# Mutating a minibinder against an acyl carrier protein

The target was an acyl carrier protein from the Terrabacteria group, a member of the family that shuttles growing acyl chains between enzymes. Its binding site was a mostly helical surface, with exposed hydrophobic residues bordered by polar and charged ones.

Target sequence: MTPDNAPQTSCMDEARRLLAAAMDAPDLAWQIDETKDFLDAGVNSGEIIRLLFECEKHLGVEIDDAEMSSITSLKELAALLHRYKTGSGHVV

Starting binder, 90 residues: SLLEKIANNKYGYYYRLIAKDTKGSIEEIQEAILDIFDYFMNKGKDESPKQRERLKRILIVLVEMAIEEAEEEGEDSSILEEMLEELRKQ

This is the structural model for those sequences.
């Protein structure tokens, strides 16, 4: 049996780590509400562009422009990461 | 036209994001692009050749769109033109 305190990997934690890697003030990535629009939360456009680049590097693929435009919050980013991890980056 | 290029280019989203953040101010757009350019020239040198090429392509599109917008608005584009020349050498 595994310990109850085993590290839990979630796409949200992964999303916050990628955002932290893109920000000048990484601690803010762990304070931002997951549903908040990045620009409204104080993440500037340069940081968002770096985040999207970090995401493509992390996933090893180029993300389609339409998918890129949908990533406006941590929640949307986590959903994208989840889709790529389950192998469903496209739907039937 | 520039608007058609933005709408039909897969990197057009990045320009629209910068324009939204800056409310279309050419000076602020130029500053945002300069920050990404500095990242490319410093941290971006540690990226794989594939990722470095992708970032270069993005930057070239951003700078070209910004130059055209600056010219349409009668603003100085000399810094942007220097960035473009340097990117083409990379």
């Amino acid at each position: 049996m595994t310990p109850d305190n085993a590290p839990q990997t979630s796409c949200m934690d992964e999303a916050r780590r990628l955002l932290a890697a893109a920000m000048d003030a990484p601690d803010l990535a762990w304070q931002i509400d997951e549903t908040k629009d990045f620009l409204d939360a104080g993440v500037n456009s340069g940081e968002i562009i770096r985040l999207l680049f970090e995401c493509e590097k992390h996933l090893g693929v180029e993300i389609d422009d339409a998918e890129m435009s949908s990533i406006t919050s941590l929640k949307e980013l986590a959903a994208l990461l989840h889709r790529y991890k389950t192998g469903s980056g496209h739907v039937v | 036209s520039l608007l058609e290029k933005i709408a039909n280019n897969k990197y057009g989203y990045y320009y629209r994001l910068i324009a939204k953040d800056t409310k279309g101010s050419i000076e602020e757009i130029q500053e945002a692009i300069l920050d990404i350019f500095d990242y490319f020239m410093n941290k971006g040198k540690d990226e794989s050749p594939k990722q470095r090429e992708r970032l270069k392509r993005i930057l070239i599109v951003l700078v070209e769109m910004a130059i055209e917008e600056a010219e349409e608005e009668g603003e100085d584009s000399s810094i942007l033109e220097e960035m473009l020349e340097e990117l083409r050498k990379q």

Nothing was measured in a lab: every structure and every effect here came from computational prediction. Each mutant was built on the best design so far, called the parent, and compared with it.

In the starting model, the binder's helix 2 lay across target L39, I48, I49 and L52. Helix 3 reached target I49, R50 and E54, while helix 4 faced target F53, E56, K57 and E62. All mutations were in the binder, and target residues are labelled as such.

## Helix 4 and the loop before helix 2

With R to N at position 57, affinity was estimated to be close to the parent's. Neither side chain made a lasting contact from this spot on helix 4, which probably explains the indifference. The mutation was not kept.

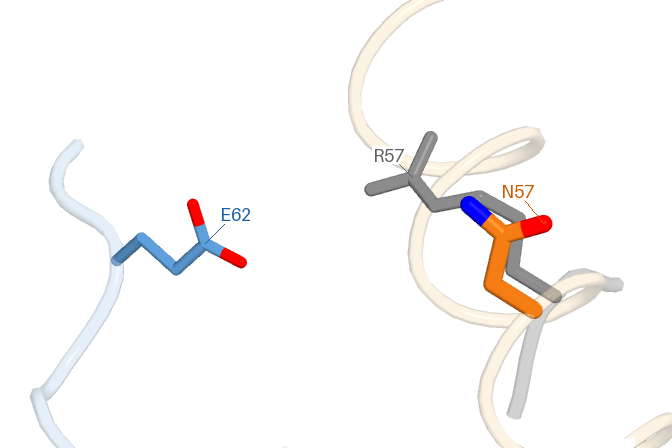
R to N at position 57 near target E62, with the old side chain gray, the new one orange and the target blue. Only one of the repeated predictions is pictured each time, with dashes for its possible hydrogen bonds; the discussion ignores those that don't recur across predictions.

R to T at position 54 was predicted to loosen the binder's hold. The arginine, also on helix 4, had formed salt bridges with target E56 and E62 and rested against the latter. A short, neutral threonine presumably could not replace those links, although the mutant could not be placed reliably enough to inspect its contacts.

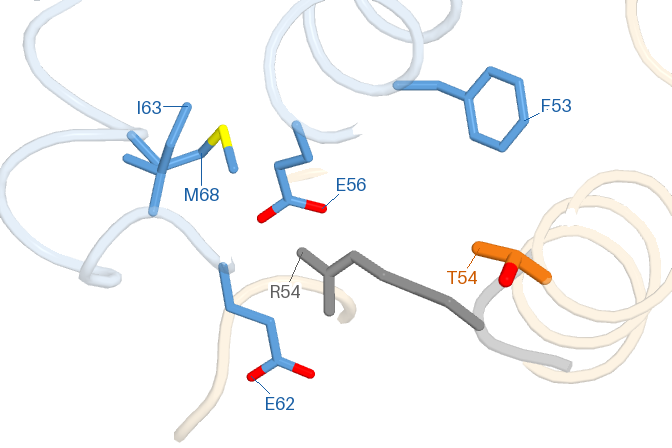
R to T at position 54, with target F53, E56, E62, I63 and M68.

For K to E at position 10, computed binding was on a par with the parent's. This loop residue traded a salt bridge with target E62 for a backbone hydrogen bond to target D65. Either the new bond compensated or the bridge had been worth little, as is common for exposed ion pairs. The lysine stayed.

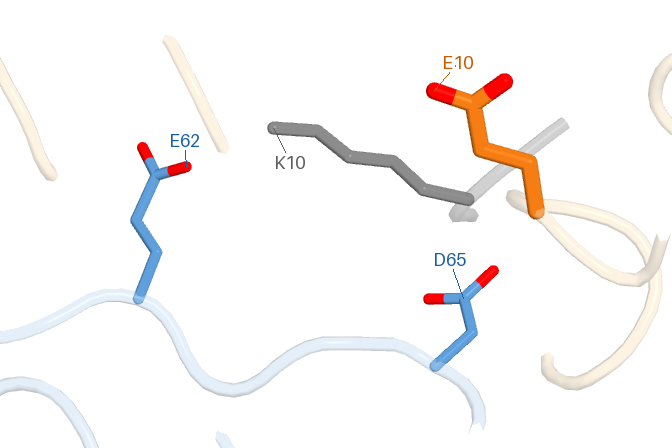
K to E at position 10, with target E62 and D65.

Given K to S at position 10, I to F at 18, I to V at 36 and R to A at 54, predicted binding dropped. Both isoleucines had pressed against target I49, and both basic residues had paired with target E62. No dependable model of the complex emerged. Losing the arginine was a plausible cause, given the threonine result, but its share could not be separated from the others.

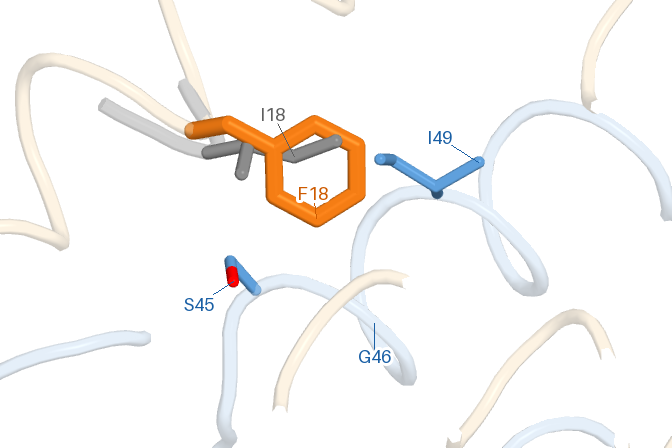
I to F at position 18, with target S45, G46 and I49.

## The hydrophobic stretch from target L39 to F53

L to E at position 55 was judged far better in predicted binding, and this mutant became the parent. The leucine on helix 4 had leaned on target F53, and so did the glutamate. Elsewhere, binder Y11 settled against target D65 and binder Y14 hydrogen-bonded to it, while binder E47 no longer sat close to the like charge of target E54. Binder K10 lost its salt bridge, and binder Y13 left target M68.

The local contact did not explain so large a gain. Possibly glutamate suited a partly exposed spot, where its methylenes could touch the ring while its carboxylate stayed in water.

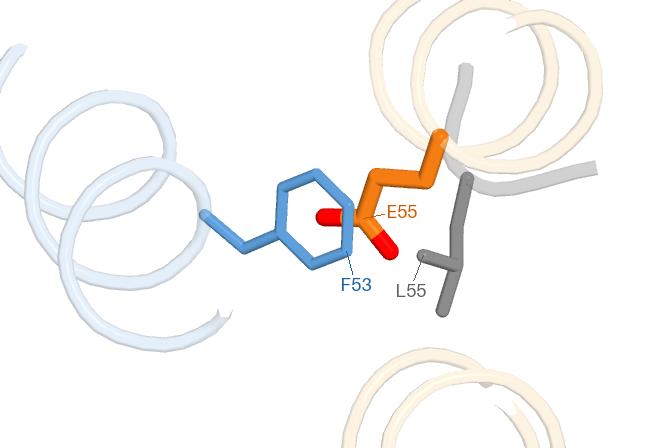
L to E at position 55, with target F53.

A mutant carrying Y to R at position 11, Y to E at 14, Q to E at 51 and E to G at 55 was expected to underperform the parent badly. Position 14 lost its contacts with target L52 and D65, position 51 exchanged a hydrogen bond to target E56 for contact with target K57, and the glycine hardly reached target F53. New salt bridges, from binder R11 to target E56 and binder R57 to target E62, apparently could not offset the losses. No single mutation could be blamed.

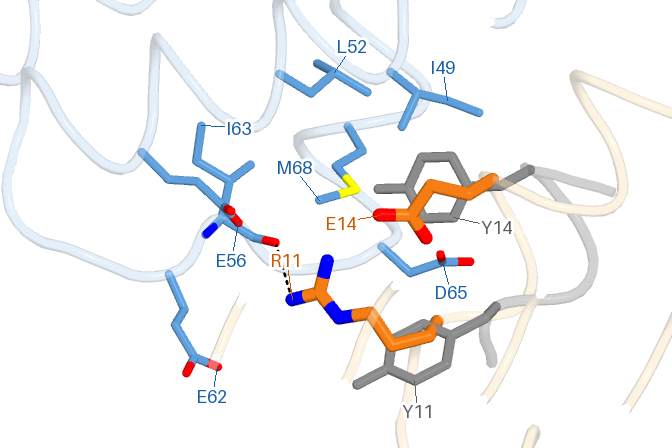
Y to E at position 14 and Y to R at 11, with target I49, L52, E56, D65 and M68 among the residues drawn.

For L to M at position 17, estimated affinity was lower than the parent's. The leucine on helix 2 had nestled among target L39, S45 and I48. Methionine lay against target I48 and I49 instead, while binder K20 came away from target L39 and binder Y11 from target D65. Since both residues are hydrophobic, leucine's branched shape seemed to matter.

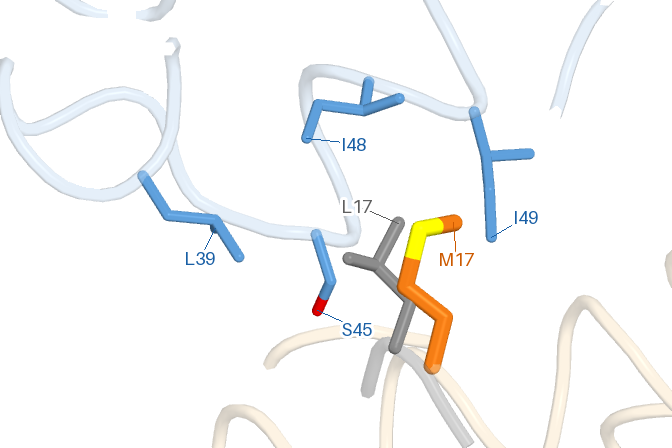
L to M at position 17, with target L39, S45, I48 and I49.

With L to H at position 17, the modelled hold loosened sharply. Histidine still touched target L39 and I48, but hydrogen bonds disappeared between binder D21 and the backbone of target S45, and between binder Y14 and target D65. A flat, polar ring probably fitted this aliphatic patch poorly and disturbed its neighbours.

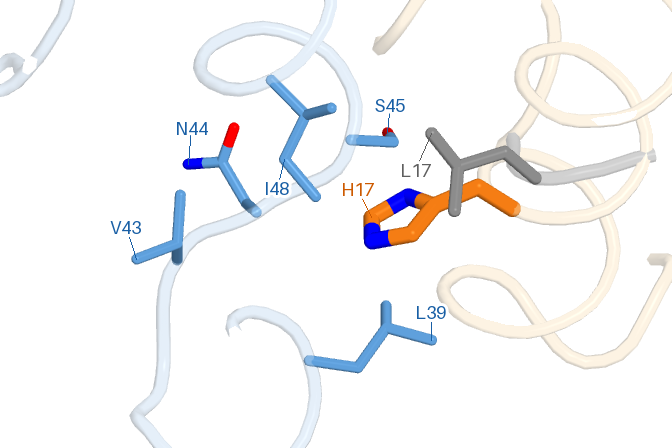
L to H at position 17, with target L39, V43, N44, S45 and I48.

E to K at position 55 produced a loss in predicted binding. Lysine kept the contact with target F53, but binder Y11 and Y14 lost interactions with target D65, and binder E47 left target K57. Both side chains offer methylenes to the ring, so charge may have made the difference, perhaps because target R50 and K57 flank F53. No salt bridge from position 55 supported that idea directly.

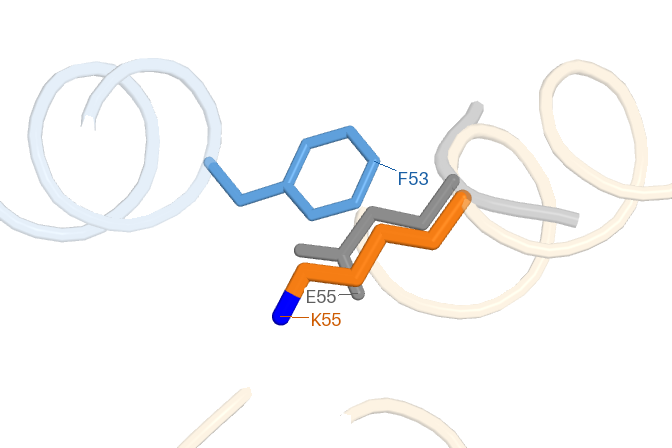
E to K at position 55, with target F53.

## Around target S45, F53 and D65

The mutant with A to Q at position 32 was computed to bind better and became the parent. The alanine on helix 3 had only grazed target S45 and G46. Glutamine reached target N44 and hydrogen-bonded to target S45 and the backbone of target G46, suggesting that its amide used polar partners beyond a methyl group's reach.

Binder L17 also shifted from target S45 to I49. The Y11 contact and Y14 hydrogen bond from the binder to target D65 disappeared, so neither seemed essential.

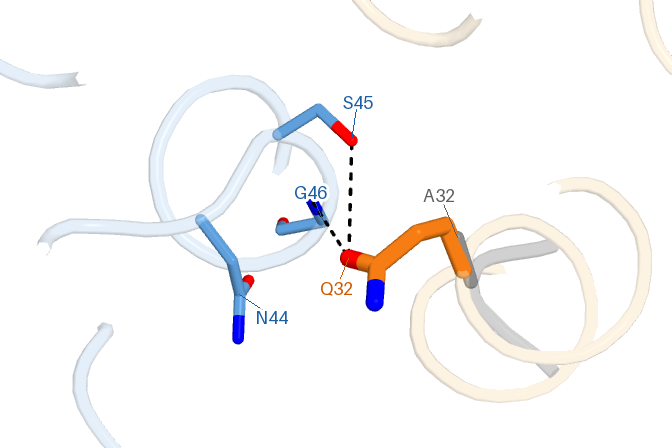
A to Q at position 32, with target N44, S45 and G46.

With E to A at position 55, the binder was expected to fall far short of its parent. Alanine still touched target F53, and binder F40 joined it there, but binder L17, I18 and Q32 lost contacts with target I49, S45 and N44, respectively. Merely touching the ring was evidently insufficient. The longer glutamate may have helped seat the whole binder.

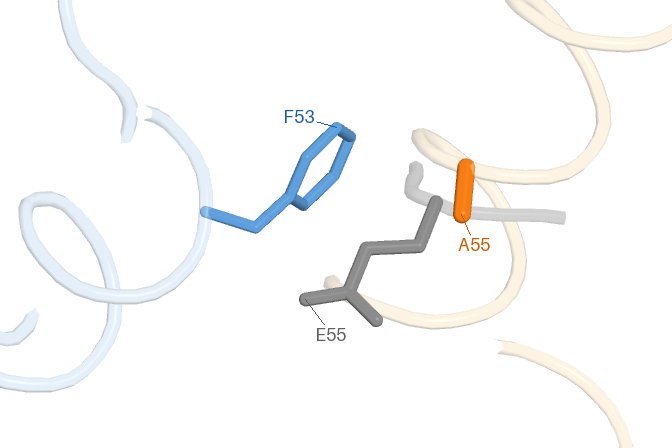
E to A at position 55, with target F53.

L to E at position 17 gave an estimated affinity far below the parent's. Packing against target L39, I48 and I49 gave way to a backbone hydrogen bond to target S45, and binder Q32 lost its own bond to that serine. The same substitution had helped at position 55, but here it probably pushed a charge against a patch that needed hydrophobic cover.

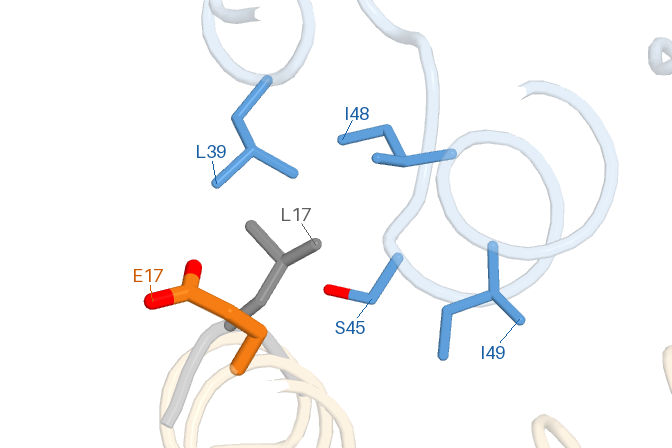
L to E at position 17, with target L39, S45, I48 and I49.

With Y to S at position 13, the binder's grip was predicted to hold. The tyrosine on helix 2 had rested on target S69, whereas serine hydrogen-bonded to target D65. A large ring thus seemed unnecessary at this polar edge, but with no gain, the parent was retained.

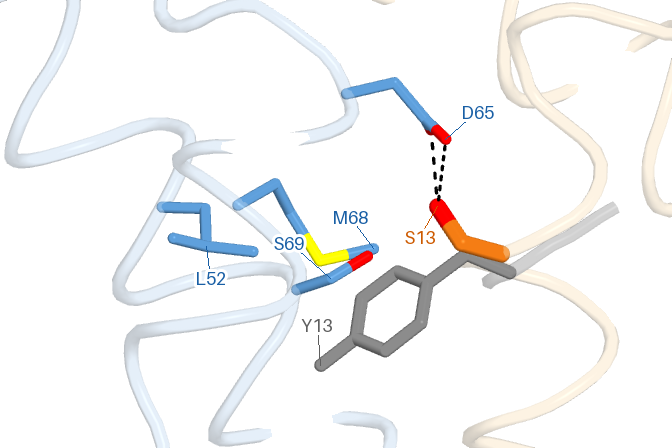
Y to S at position 13, with target L52, D65, M68 and S69.

## Helices 3 and 4 and the charged rim

Combining E to D at position 27, D to S at 35, D to E at 46 and R to K at 54 brought a gain in computed binding, and all four mutations were carried forward. Position 27 had no stable contact before or after. Serine at 35 removed a negative charge near target D24, and glutamate at 46 just brushed target K57.

Lysine at 54 preserved the salt bridges to target E56 and E62, though not the arginine's links to target D65 and the I63 backbone. Binder Q32 also lost its hydrogen bond to target S45. Relief of repulsion at position 35 was a reasonable explanation for the gain, but none of these mutations was tested alone.

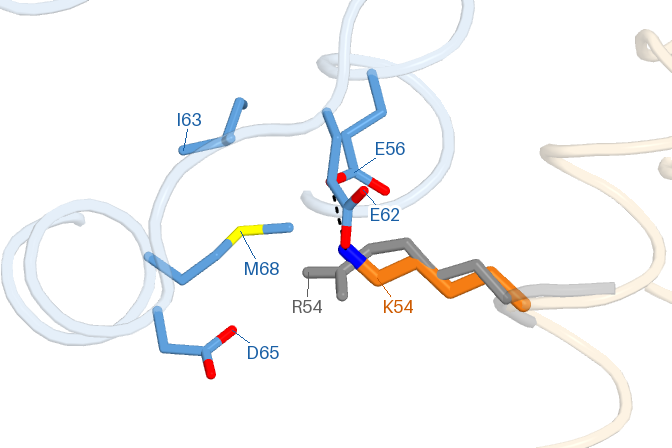
R to K at position 54, with target E56, E62, I63, D65 and M68.

The mutant with I to M at position 18, E to I at 47, Q to Y at 51 and E to Y at 55 was judged far worse in predicted binding. Methionine scarcely touched target S45 and I49, where isoleucine had fitted closely, and position 47 let go of target K57.

Meanwhile, binder Y51 hydrogen-bonded to the backbone of target G60, V61 and E62, and binder Y55 bonded to target E56 and the L52 backbone. These additions may have come at the expense of the hydrophobic centre, since binder L17 also left target I49. The individual effects remained unresolved.

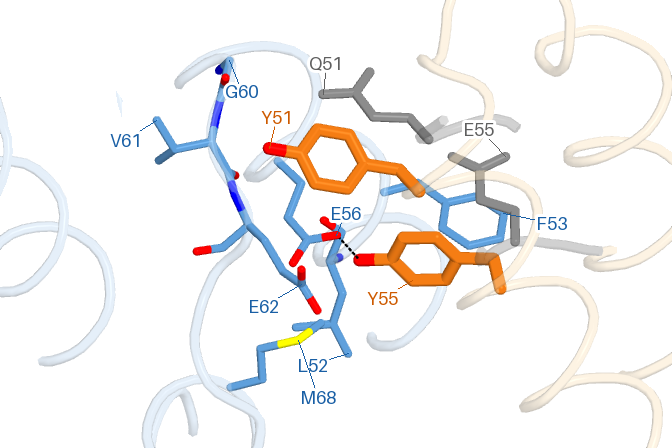
Q to Y at position 51 and E to Y at 55, with target L52, F53, E56, G60, V61, E62 and M68.

With K to E at position 10, Y to Q at 13, Q to A at 32 and E to L at 55, the binder was expected to trail its parent by a wide margin. Binder E10 sat near the like charge of target D65, and binder Q13 made only glancing contact. Alanine at 32 gave up target N44 and the G46 hydrogen bond, while leucine at 55 still met target F53. Reversing two individually favorable mutations probably contributed, though the other two could not be excluded.

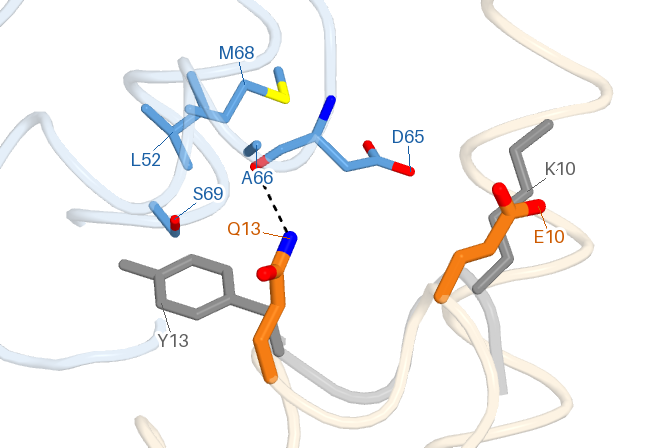
Y to Q at position 13 and K to E at 10, with target L52, D65, A66, M68 and S69.

## The loop facing target K57

For E to L at position 47, estimated affinity remained near the parent's. Leucine lay against target K57 as glutamate had, suggesting that this loop position did not need a negative charge. The mutation was not kept.

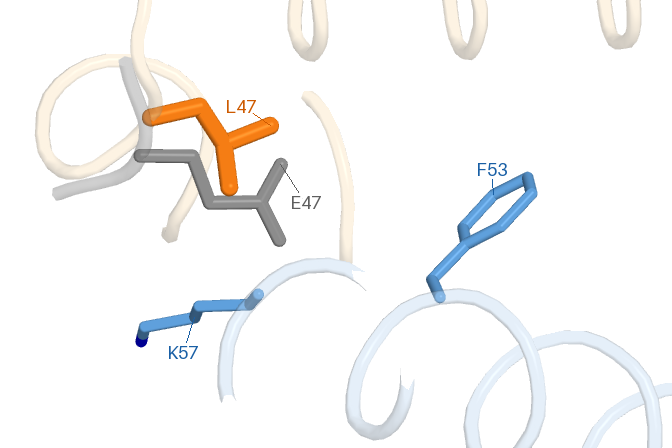
E to L at position 47, with target F53 and K57.

E to M at position 47 left the modelled hold about the same. Methionine made no persistent contact with the target, so even the packing against target K57 appeared dispensable. The parent stayed.

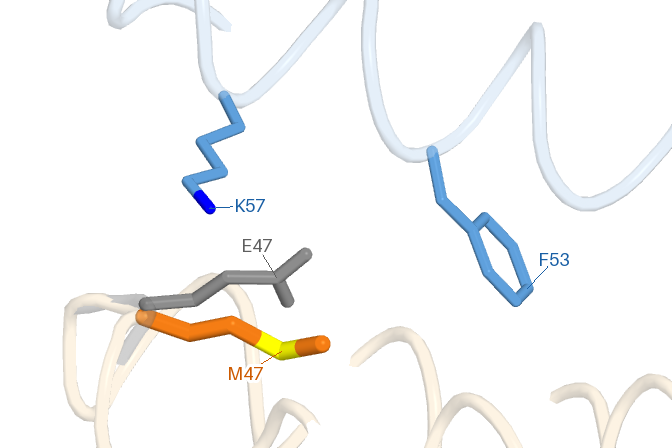
E to M at position 47, with target F53 and K57.

For E to Q at position 47, the predicted result was parity with the parent. Glutamine kept the contact with target K57, and binder Q51 gained one with target E56. Swapping the acid for its amide again suggested that charge mattered little here, and glutamate was retained.

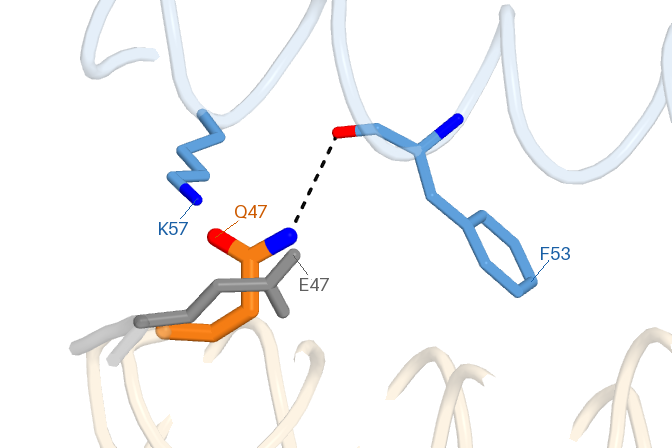
E to Q at position 47, with target F53 and K57.

## The interface as a whole

The best design was predicted to bind far better than the start. It carried E to D at position 27, A to Q at 32, D to S at 35, D to E at 46, R to K at 54 and L to E at 55.

Final sequence: SLLEKIANNKYGYYYRLIAKDTKGSIDEIQEQILSIFDYFMNKGKEESPKQREKEKRILIVLVEMAIEEAEEEGEDSSILEEMLEELRKQ

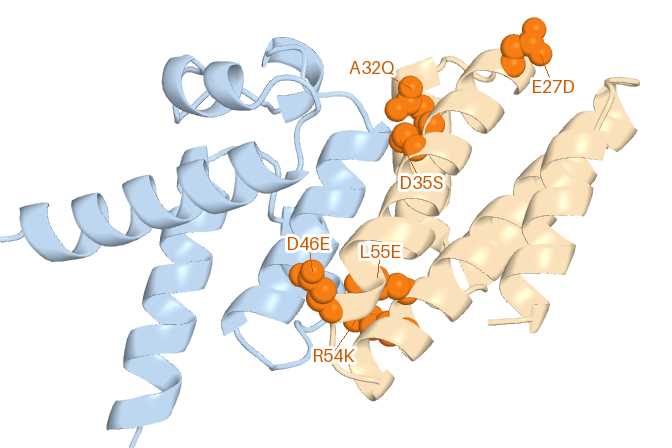
The final complex, with the target pale blue, the binder pale orange and the side chains that differ from the start as orange spheres.

The predictions favored hydrophobic cover over target L39, I48, I49 and L52, supplied by binder Y14, L17, I18 and I36. Only position 17 was tested alone, and leucine beat methionine, histidine and glutamate. Binder D21 and Y39 hydrogen-bonded to target S45 and E54, respectively, but were never varied.

Around that centre, the models preferred glutamine at 32 to reach target N44 and G46, a long positive side chain at 54 for target E56 and E62, and glutamate at 55 beside target F53. Binder positions 10, 13, 47 and 57 tolerated the single mutations tried. The predictions argued against polar residues at 17, short neutral ones at 54, and leucine, alanine or lysine at 55, as well as combinations that added contacts at the rim while giving up packing in the centre.